# Fitting a helical minibinder to a Bacillales phosphoesterase

The site on ERL59_10815, a putative phosphoesterase from Bacillales, poses a problem of mixed chemistry. Loops rich in phenylalanine and proline present greasy surfaces alongside polar backbone groups, and charged residues lie on a nearby strand and helix. A binder has to cover the nonpolar parts without stranding polar groups away from water.

Target sequence: MNFGIVVFPSKEIQDFSNSHRMRYDPHYKLLPPHITIKKLESFDEQKMDEIVAHLEDVTSNLSPFEITFNRVSNFFPLSNVIYLALEETNKITTLYESINTGILREVQPQFPFTPHLTIGQNLNEDEMFDIFANLKTYNIHYRMKVDRIHMLYQLENEVWTAYQSFVLKDKY

Starting minibinder, 71 residues: MTVVEEAEAVLKEVKEWAKGEYSSEETRKFFRKIFKKEKKLYKKLIAEGAPPEEQFEWFAVYFETKEVRHR

The two are predicted to dock like this:
Amino acid sequence: MNFGIVVFPSKEIQDFSNSHRMRYDPHYKLLPPHITIKKLESFDEQKMDEIVAHLEDVTSNLSPFEITFNRVSNFFPLSNVIYLALEETNKITTLYESINTGILREVQPQFPFTPHLTIGQNLNEDEMFDIFANLKTYNIHYRMKVDRIHMLYQLENEVWTAYQSFVLKDKY
Amino acid sequence: MTVVEEAEAVLKEVKEWAKGEYSSEETRKFFRKIFKKEKKLYKKLIAEGAPPEEQFEWFAVYFETKEVRHR
């Protein structure tokens, strides 16, 4: 069973993202606009209670924080993906690092954590650069509060659906 | 030079370029050159079967290059 831990953006960012995702992201109907924190493929469902307890513990010790999307970027040549990028990543990286402990720890990650909101994928190179050139003319500045994370699971029809939400709450 | 060291040279080149001002055509030519270099290095990284630690280092440099502000 496949699971995902994500941040969902505010409505303004969702609306902007979806206006492009509808045309440029074939996953548009499978999952709403999101920042992936962690993805777990072929995970043992019997460990779910331990994962939930871990996420409850982690999130109870973290404060809400702000992020700002301020540009369009791409992952060429790694992949032909267009995404919204963050002004600063320090606080969301702390969230990732806190989650990436204990039962969820990844010993040897393939990539550095690179938070992003995909707005186009499965593009050929020419499509990607044409769309990117148009989108980079946009004056992007969308600020939001990250006050929760969501655990999702993937259905047999590939659609992702919510399992549980976890609210960030700092201790005094 | 290792593939990681070659990627660091590309990052340095982009940082130096970002200090100046250029016409739109000069800018497009520069980034076409950078994209070609990045593509060649990525292919080399994969073809050499680089161990996971070296791949991670290469991606760290690659992603840092994407963060250089010039648009």
């Amino acid at each position: 069973m496949n699971f995902g831990i994500v941040v969902f953006p505010s409505k303004e960012i969702q609306d902007f993202s979806n206006s492009h995702r509808m045309r440029y992201d074939p996953h548009y109907k499978l999952l709403p606009p999101h920042i992936t924190i962690k993805k777990l493929e072929s995970f043992d469902e019997q460990k779910m209670d331990e994962i939930v307890a871990h996420l409850e513990d982690v999130t109870s010790n973290l404060s809400p924080f702000e992020i700002t999307f301020n540009r369009v970027s791409n992952f060429f040549p790694l992949s032909n993906v267009i995404y919204l990028a963050l002004e600063e990543t320090n606080k969301i990286t702390t969230l990732y690092e806190s989650i990436n402990t204990g039962i969820l720890r990844e010993v040897q990650p393939q990539f550095p954590f690179t938070p992003h909101l995909t707005i186009g994928q499965n593009l050929n190179e020419d499509e990607m650069f044409d769309i990117f050139a148009n989108l980079k003319t946009y004056n992007i500045h969308y600020r939001m509060k990250v006050d929760r994370i969501h655990m999702l699971y993937q259905l047999e029809n590939e659609v992702w659906t919510a399992y549980q939400s976890f609210v960030l709450k700092d201790k005094y | 030079m290792t593939v990681v060291e070659e990627a660091e040279a590309v990052l340095k080149e982009v940082k130096e370029w970002a200090k100046g001002e250029y016409s739109s055509e000069e800018t497009r030519k520069f980034f076409r050159k950078i994209f070609k270099k990045e593509k060649k290095l990525y292919k080399k990284l994969i073809a050499e079967g680089a161990p996971p630690e070296e791949q991670f280092e290469w991606f760290a440099v690659y992603f840092e290059t994407k963060e250089v502000r010039h648009r």

All structures and outcomes here come from computation, and none was measured in an experiment. Each round applies one or more swaps to the best binder so far, called the reference.

## Round 1: F63->Y

Binder F63, on helix 3, sits among target F75, L78, F111, P112 and T114. With tyrosine there, the design ranks about the same, and the reference stays. The variant cannot be placed reliably on the target, so what the added hydroxyl does is unknown.

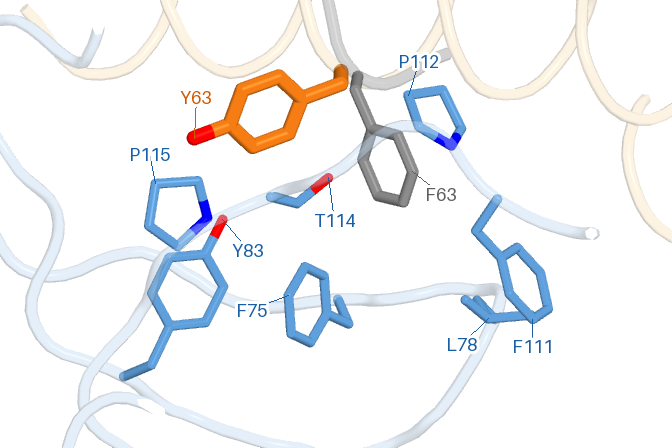
F63->Y near target F75, L78, F111 and P112, with the old side chain gray, the new one orange and target residues blue. These views use one predicted model apiece and draw its polar contacts as dashes; the text counts only contacts that most of the models share.

## Round 2: K39->N/F56->V

On binder helix 2, K39 lies against target F76 and P77 and forms a salt bridge with E125. On helix 3, F56 covers target F111 and P112. The pair is predicted to bind worse and is dropped. No dependable structure emerges. Two shorter side chains may cover less surface, but neither swap can be blamed alone.

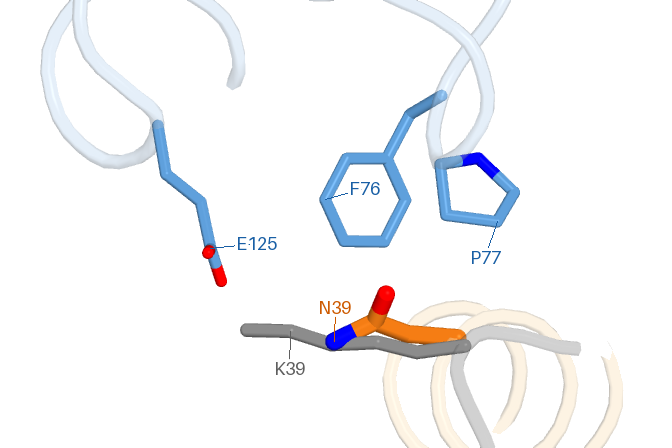
K39->N beside target F76, P77 and E125.

## Round 3: R71->S

The binder's last residue, R71, lies in a loop with no lasting hold on the target. Serine leaves computed binding essentially unchanged and is not kept. The variant's placement is uncertain, though the result fits a position that contributes little.

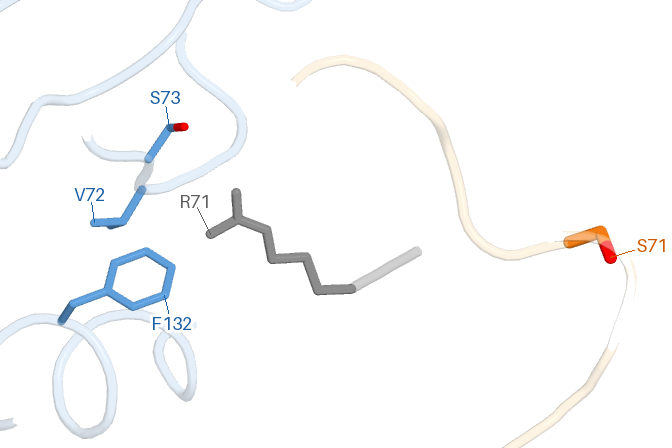
R71->S, overlaid on the reference pose, near target V72, S73 and F132.

## Round 4: K39->D

This swap reverses the charge of binder K39, which pairs with target E125 and touches F76 and P77. The variant ranks level with the reference, which is retained. Aspartate still meets both rings but loses the salt bridge, while binder H70 gains a hydrogen bond to target S73. Either the bridge is worth little or changes elsewhere offset its loss.

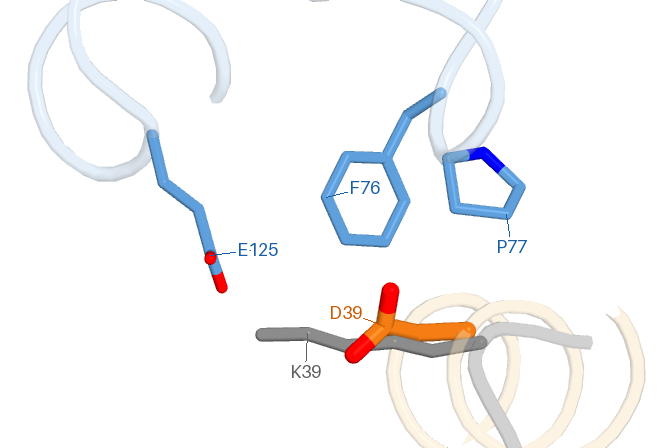
K39->D with target F76, P77 and E125.

## Round 5: E38->R

Binder E38, on helix 2, rests against target P77. Arginine comes out behind in the prediction, so glutamate stays. There is no trustworthy model to explain why. One possibility is that a long, positive side chain fits poorly in an already lysine-rich stretch of the binder.

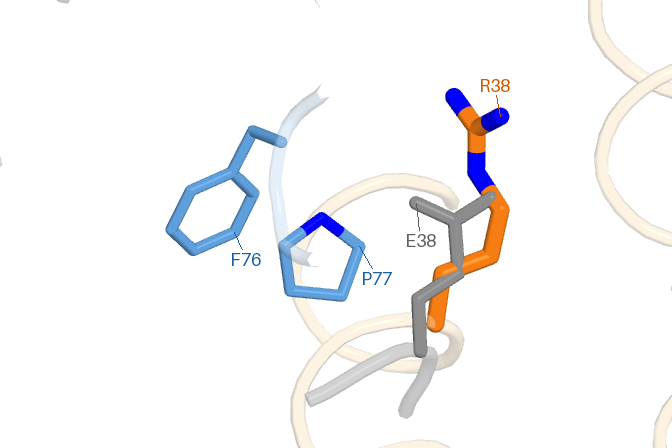
E38->R next to target F76 and P77.

## Round 6: F35->I

Binder F35, on helix 2, contacts target F76 and F129. Isoleucine makes no appreciable difference to the ranking and is not adopted. It reaches the same two rings, and binder K66 and H70 add contacts with target F75 and S73, respectively. An aromatic side chain appears optional here.

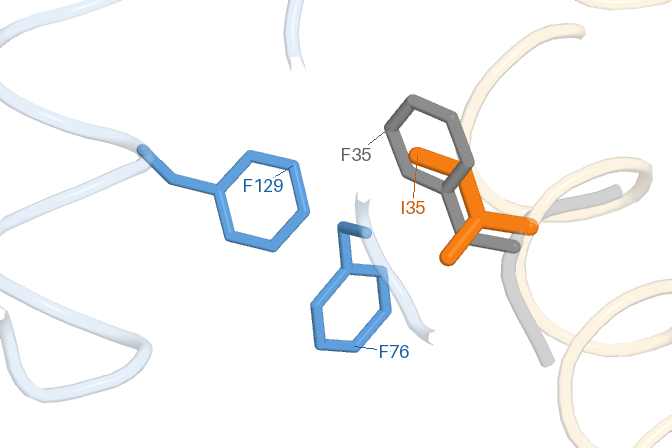
F35->I against target F76 and F129.

## Round 7: F35->H

The same binder phenylalanine, lying against target F76 and F129, now becomes a smaller, polar ring. Computed binding holds steady, and the reference stands. Histidine keeps both contacts, while binder H70 engages target S73 and F132. The patch seems to tolerate some polarity provided it stays covered.

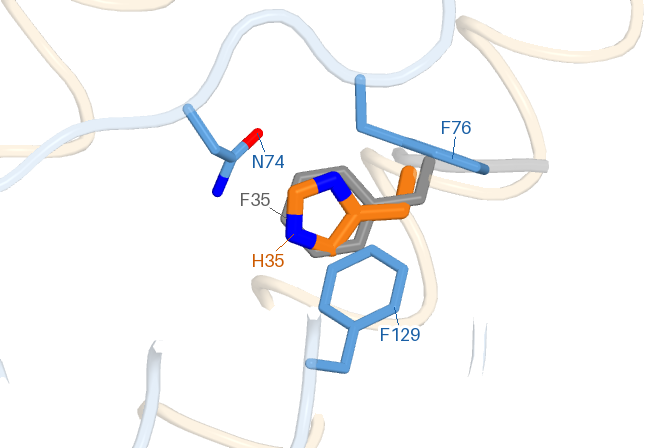
F35->H with target N74, F76 and F129.

## Round 8: K66->Y/R71->F

Binder K66, on helix 3, hydrogen-bonds to target N74 and the backbone of F76, whereas binder R71 has no steady partner. The double swap ranks lower and is discarded. Its binding geometry is unresolved. A bulky ring may suit the polar partners of position 66 poorly, but the two effects cannot be separated.

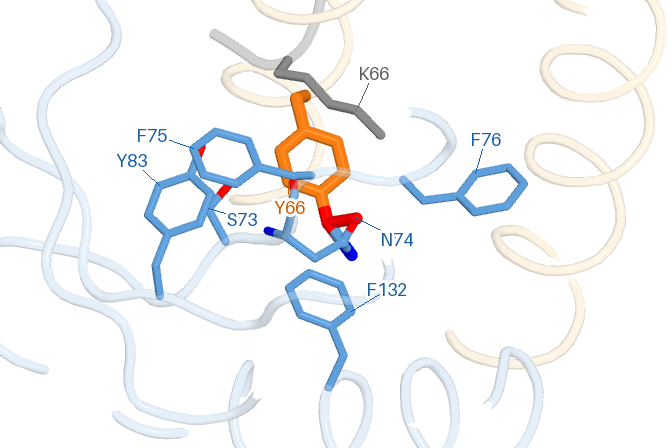
K66->Y near target N74, F75, F76 and Y83.

## Round 9: E38->Q

Binder E38, the neighbor of target P77, loses its charge while keeping its shape. The result is a tie, leaving the reference in place. Glutamine touches the same proline, which suggests that this contact does not depend on a negative charge.

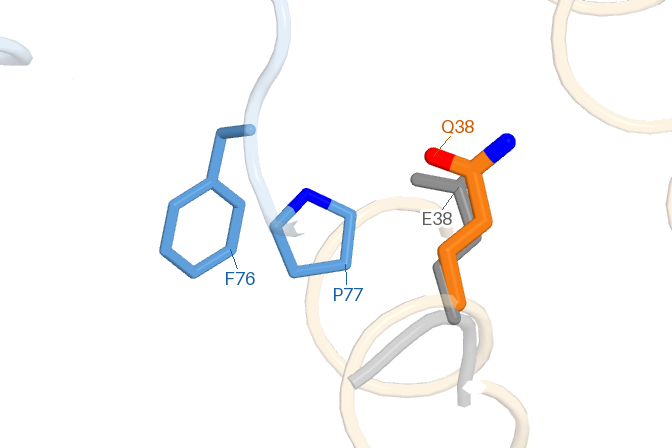
E38->Q beside target F76 and P77.

## Round 10: F35->L

Leucine replaces binder F35 opposite target F76 and F129. The design is predicted to bind about as well, and phenylalanine stays. Both contacts survive, as with isoleucine and histidine, so this position probably needs moderate bulk more than an exact shape.

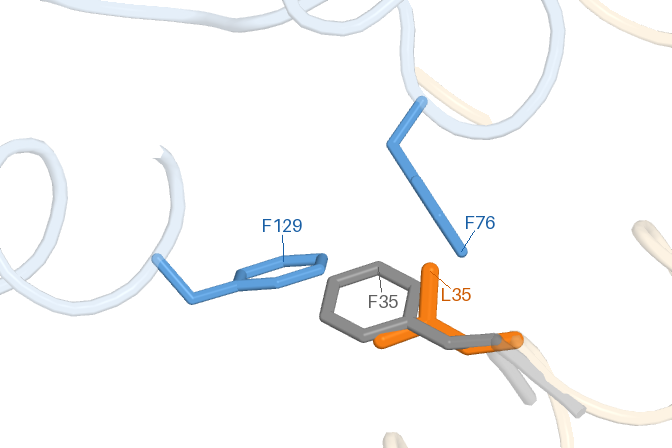
F35->L facing target F76 and F129.

## Round 11: K39->Y/F59->V

Binder K39 contacts target F76, P77 and E125, and binder F59, on helix 3, nestles against target L78, F111 and P112. Computed binding goes down, and neither swap is kept. The complex is too uncertain to read contacts from. Valine may be too short to fill the hydrophobic patch, although the tyrosine could also be responsible.

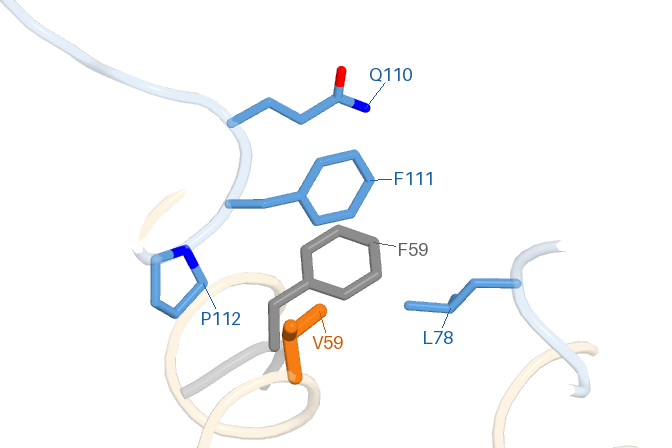
F59->V among target L78, F111 and P112.

## Round 12: E67->D/R69->M

Both positions lie on binder helix 3 near target R71: E67 forms a salt bridge with it, while R69 brings a like charge close. The variant ranks far higher and becomes the reference.

Aspartate preserves the bridge, and methionine makes no persistent target contact. Binder H70 gains packing against target F132, while binder Y62 loses touch with target L78. Relief of repulsion between the arginines is a plausible cause, but neither swap is tested alone, so the credit belongs to the pair.

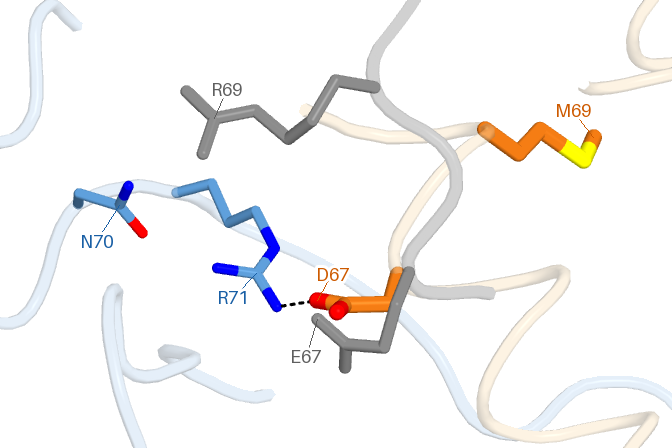
E67->D/R69->M near target N70 and R71.

## Round 13: K66->N

In the new reference, binder K66 hydrogen-bonds to target N74 and to the backbone at both N74 and F76. With asparagine, the design is predicted to bind far better, and the swap is carried forward.

N66 bonds to the backbone of target N74 and to target Y83. Binder W58 and Y62 gain contact with target L78, though some packing on target F76 and P77 is lost. A short, neutral amide can both donate and accept hydrogen bonds, and it probably costs less to withdraw from water than a charged lysine.

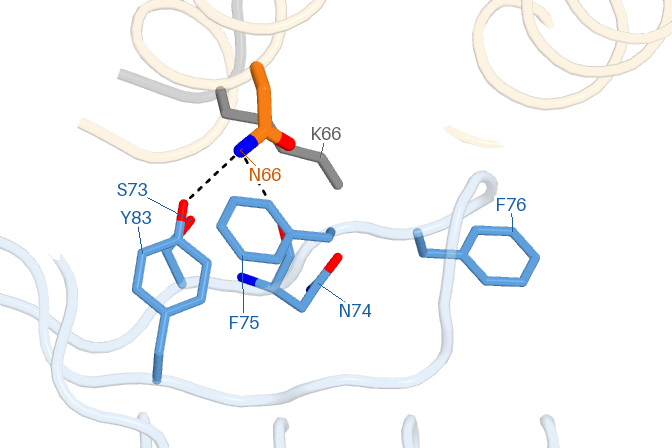
K66->N with target N74, F76 and Y83.

## Round 14: Q55->H

Binder Q55, on helix 3, forms a hydrogen bond with target Q110. Histidine comes out far behind in the prediction and is rejected. It bonds to the backbone of target Q110 instead and leans on F111. These contacts do not explain so large a drop, though a rigid ring may lack glutamine's adaptable reach.

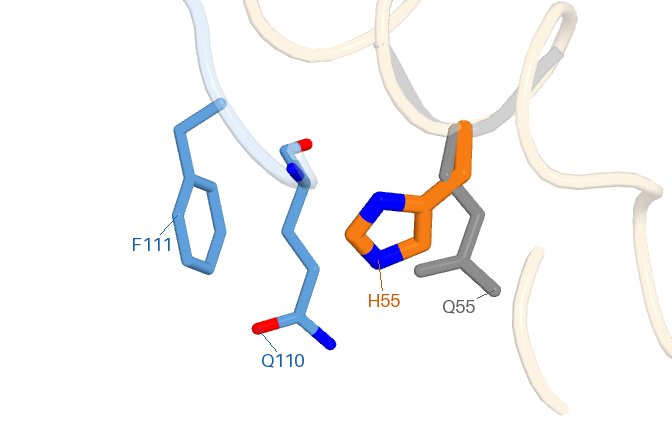
Q55->H beside target Q110 and F111.

## Round 15: F56->R/R71->F

Binder F56 lies over target P109, F111 and P112. Binder R71 now bonds to the backbone of target E87 and sits near the target's own positively charged R71. The pair ranks worse, so the reference is unchanged.

R56 contacts target Q108 and Q110 instead, and F71 rests on target R71. Uncovering the nonpolar loop residues may outweigh any relief of repulsion, but the terminal phenylalanine could carry its own cost.

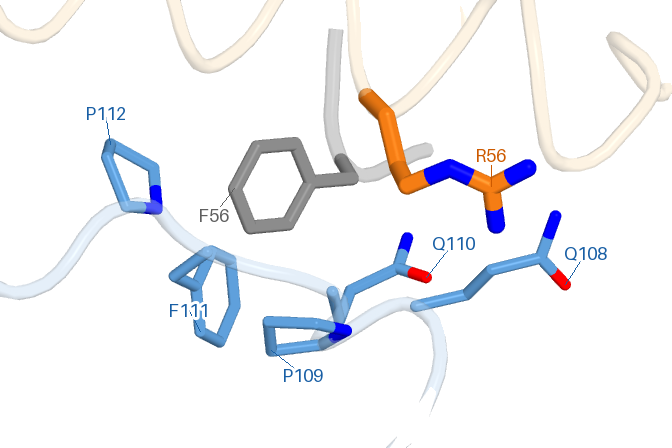
F56->R along the target loop from Q108 to P112.

## Round 16: K39->I

At this stage binder K39 touches only target P77. With isoleucine, computed binding goes down sharply, and lysine stays. The proline contact remains, but binder N66 loses its hydrogen bond to target Y83 as other contacts form. Since aspartate is tolerated in round 4, on an earlier reference, lost charge alone is an unlikely explanation. The branched, nonpolar side chain may alter how the binder sits.

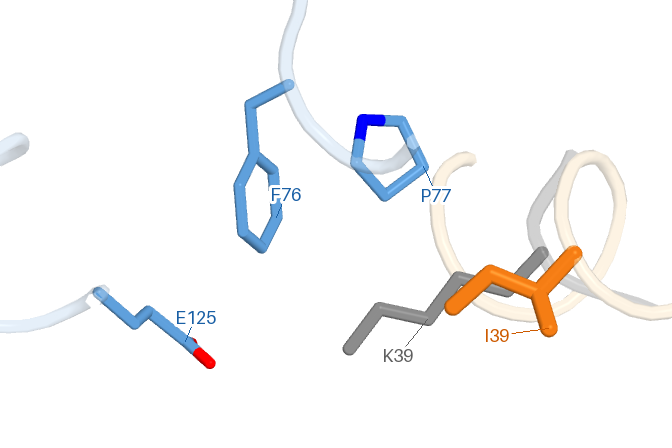
K39->I near target F76, P77 and E125.

## Round 17: Y62->I

Binder Y62, on helix 3, hydrogen-bonds to the backbone of target F75 and F76 and presses against F75 and L78. The isoleucine variant ranks higher and takes over as the reference.

I62 only grazes target F76 and P77, and the binder shifts. Its R28 now forms a salt bridge with target D130, a hydrogen bond with N134 and a contact with A133, while some contacts with the target's loops disappear. The benefit is probably indirect: removing the large ring may let the binder settle against the target's helix.

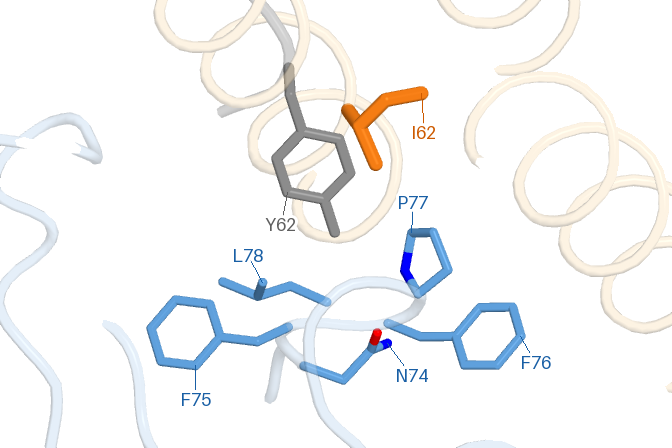
Y62->I by the target segment from N74 to L78.

## Round 18: F31->Y

Binder F31, on helix 2, lies against target F129, F132 and A133. Tyrosine ranks about equally and is not carried forward. It keeps that packing and adds a hydrogen bond to target K136, with gains and losses elsewhere. The new bond may do little more than replace one to water.

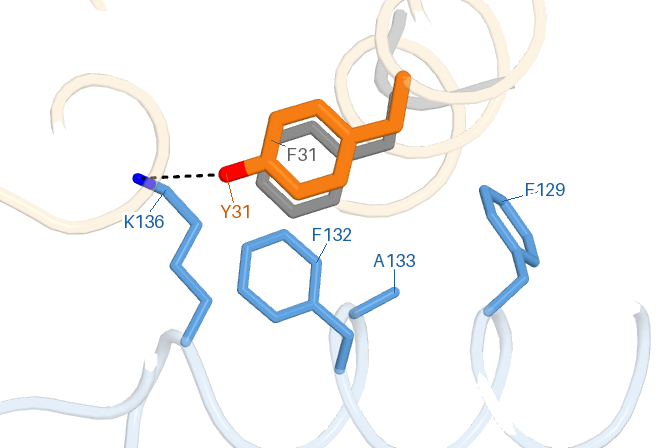
F31->Y with target F129, F132, A133 and K136.

## The resulting design

The best design overall is that of round 17, carrying Y62->I/K66->N/E67->D/R69->M. It is predicted to bind far better than the start, and its interface is modelled with confidence.

Final sequence: MTVVEEAEAVLKEVKEWAKGEYSSEETRKFFRKIFKKEKKLYKKLIAEGAPPEEQFEWFAVIFETNDVMHR

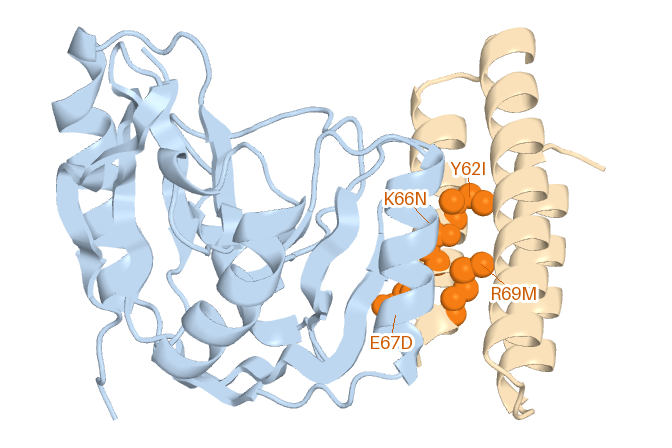
The final complex, with the target pale blue, the binder pale orange and side chains that differ from the start as orange spheres.

## What this target wants

The predictions favor broad hydrophobic cover of two regions. Binder F56, F59 and F63 together cover target F75, L78, F111 and P112, while binder F31 and F35 meet the surface around target F76, F129 and F132. Position 35 accepts several medium-sized side chains, and tyrosine adds no clear benefit at 31 or 63.

Around this core, the favored design has amides at binder positions 55 and 66, and isoleucine in place of tyrosine at 62. An acid at 67 with a neutral residue at 69 suits target R71. In the final model, binder R28, R32 and K39 pair with target D130, D126 and E125, respectively, and binder H70 bonds to the backbone of target V72 and F132. Binder positions 28, 32 and 70 are never varied, so their importance is inferred from structure alone.

The predictions argue against arginine at binder position 38, isoleucine at 39 and histidine at 55. They also disfavor valine or arginine at 56, valine at 59 and tyrosine at 66, though that evidence comes only from paired swaps. Overall, they favor keeping the aromatic cover intact, with compact side chains facing the target's N74 to L78 segment.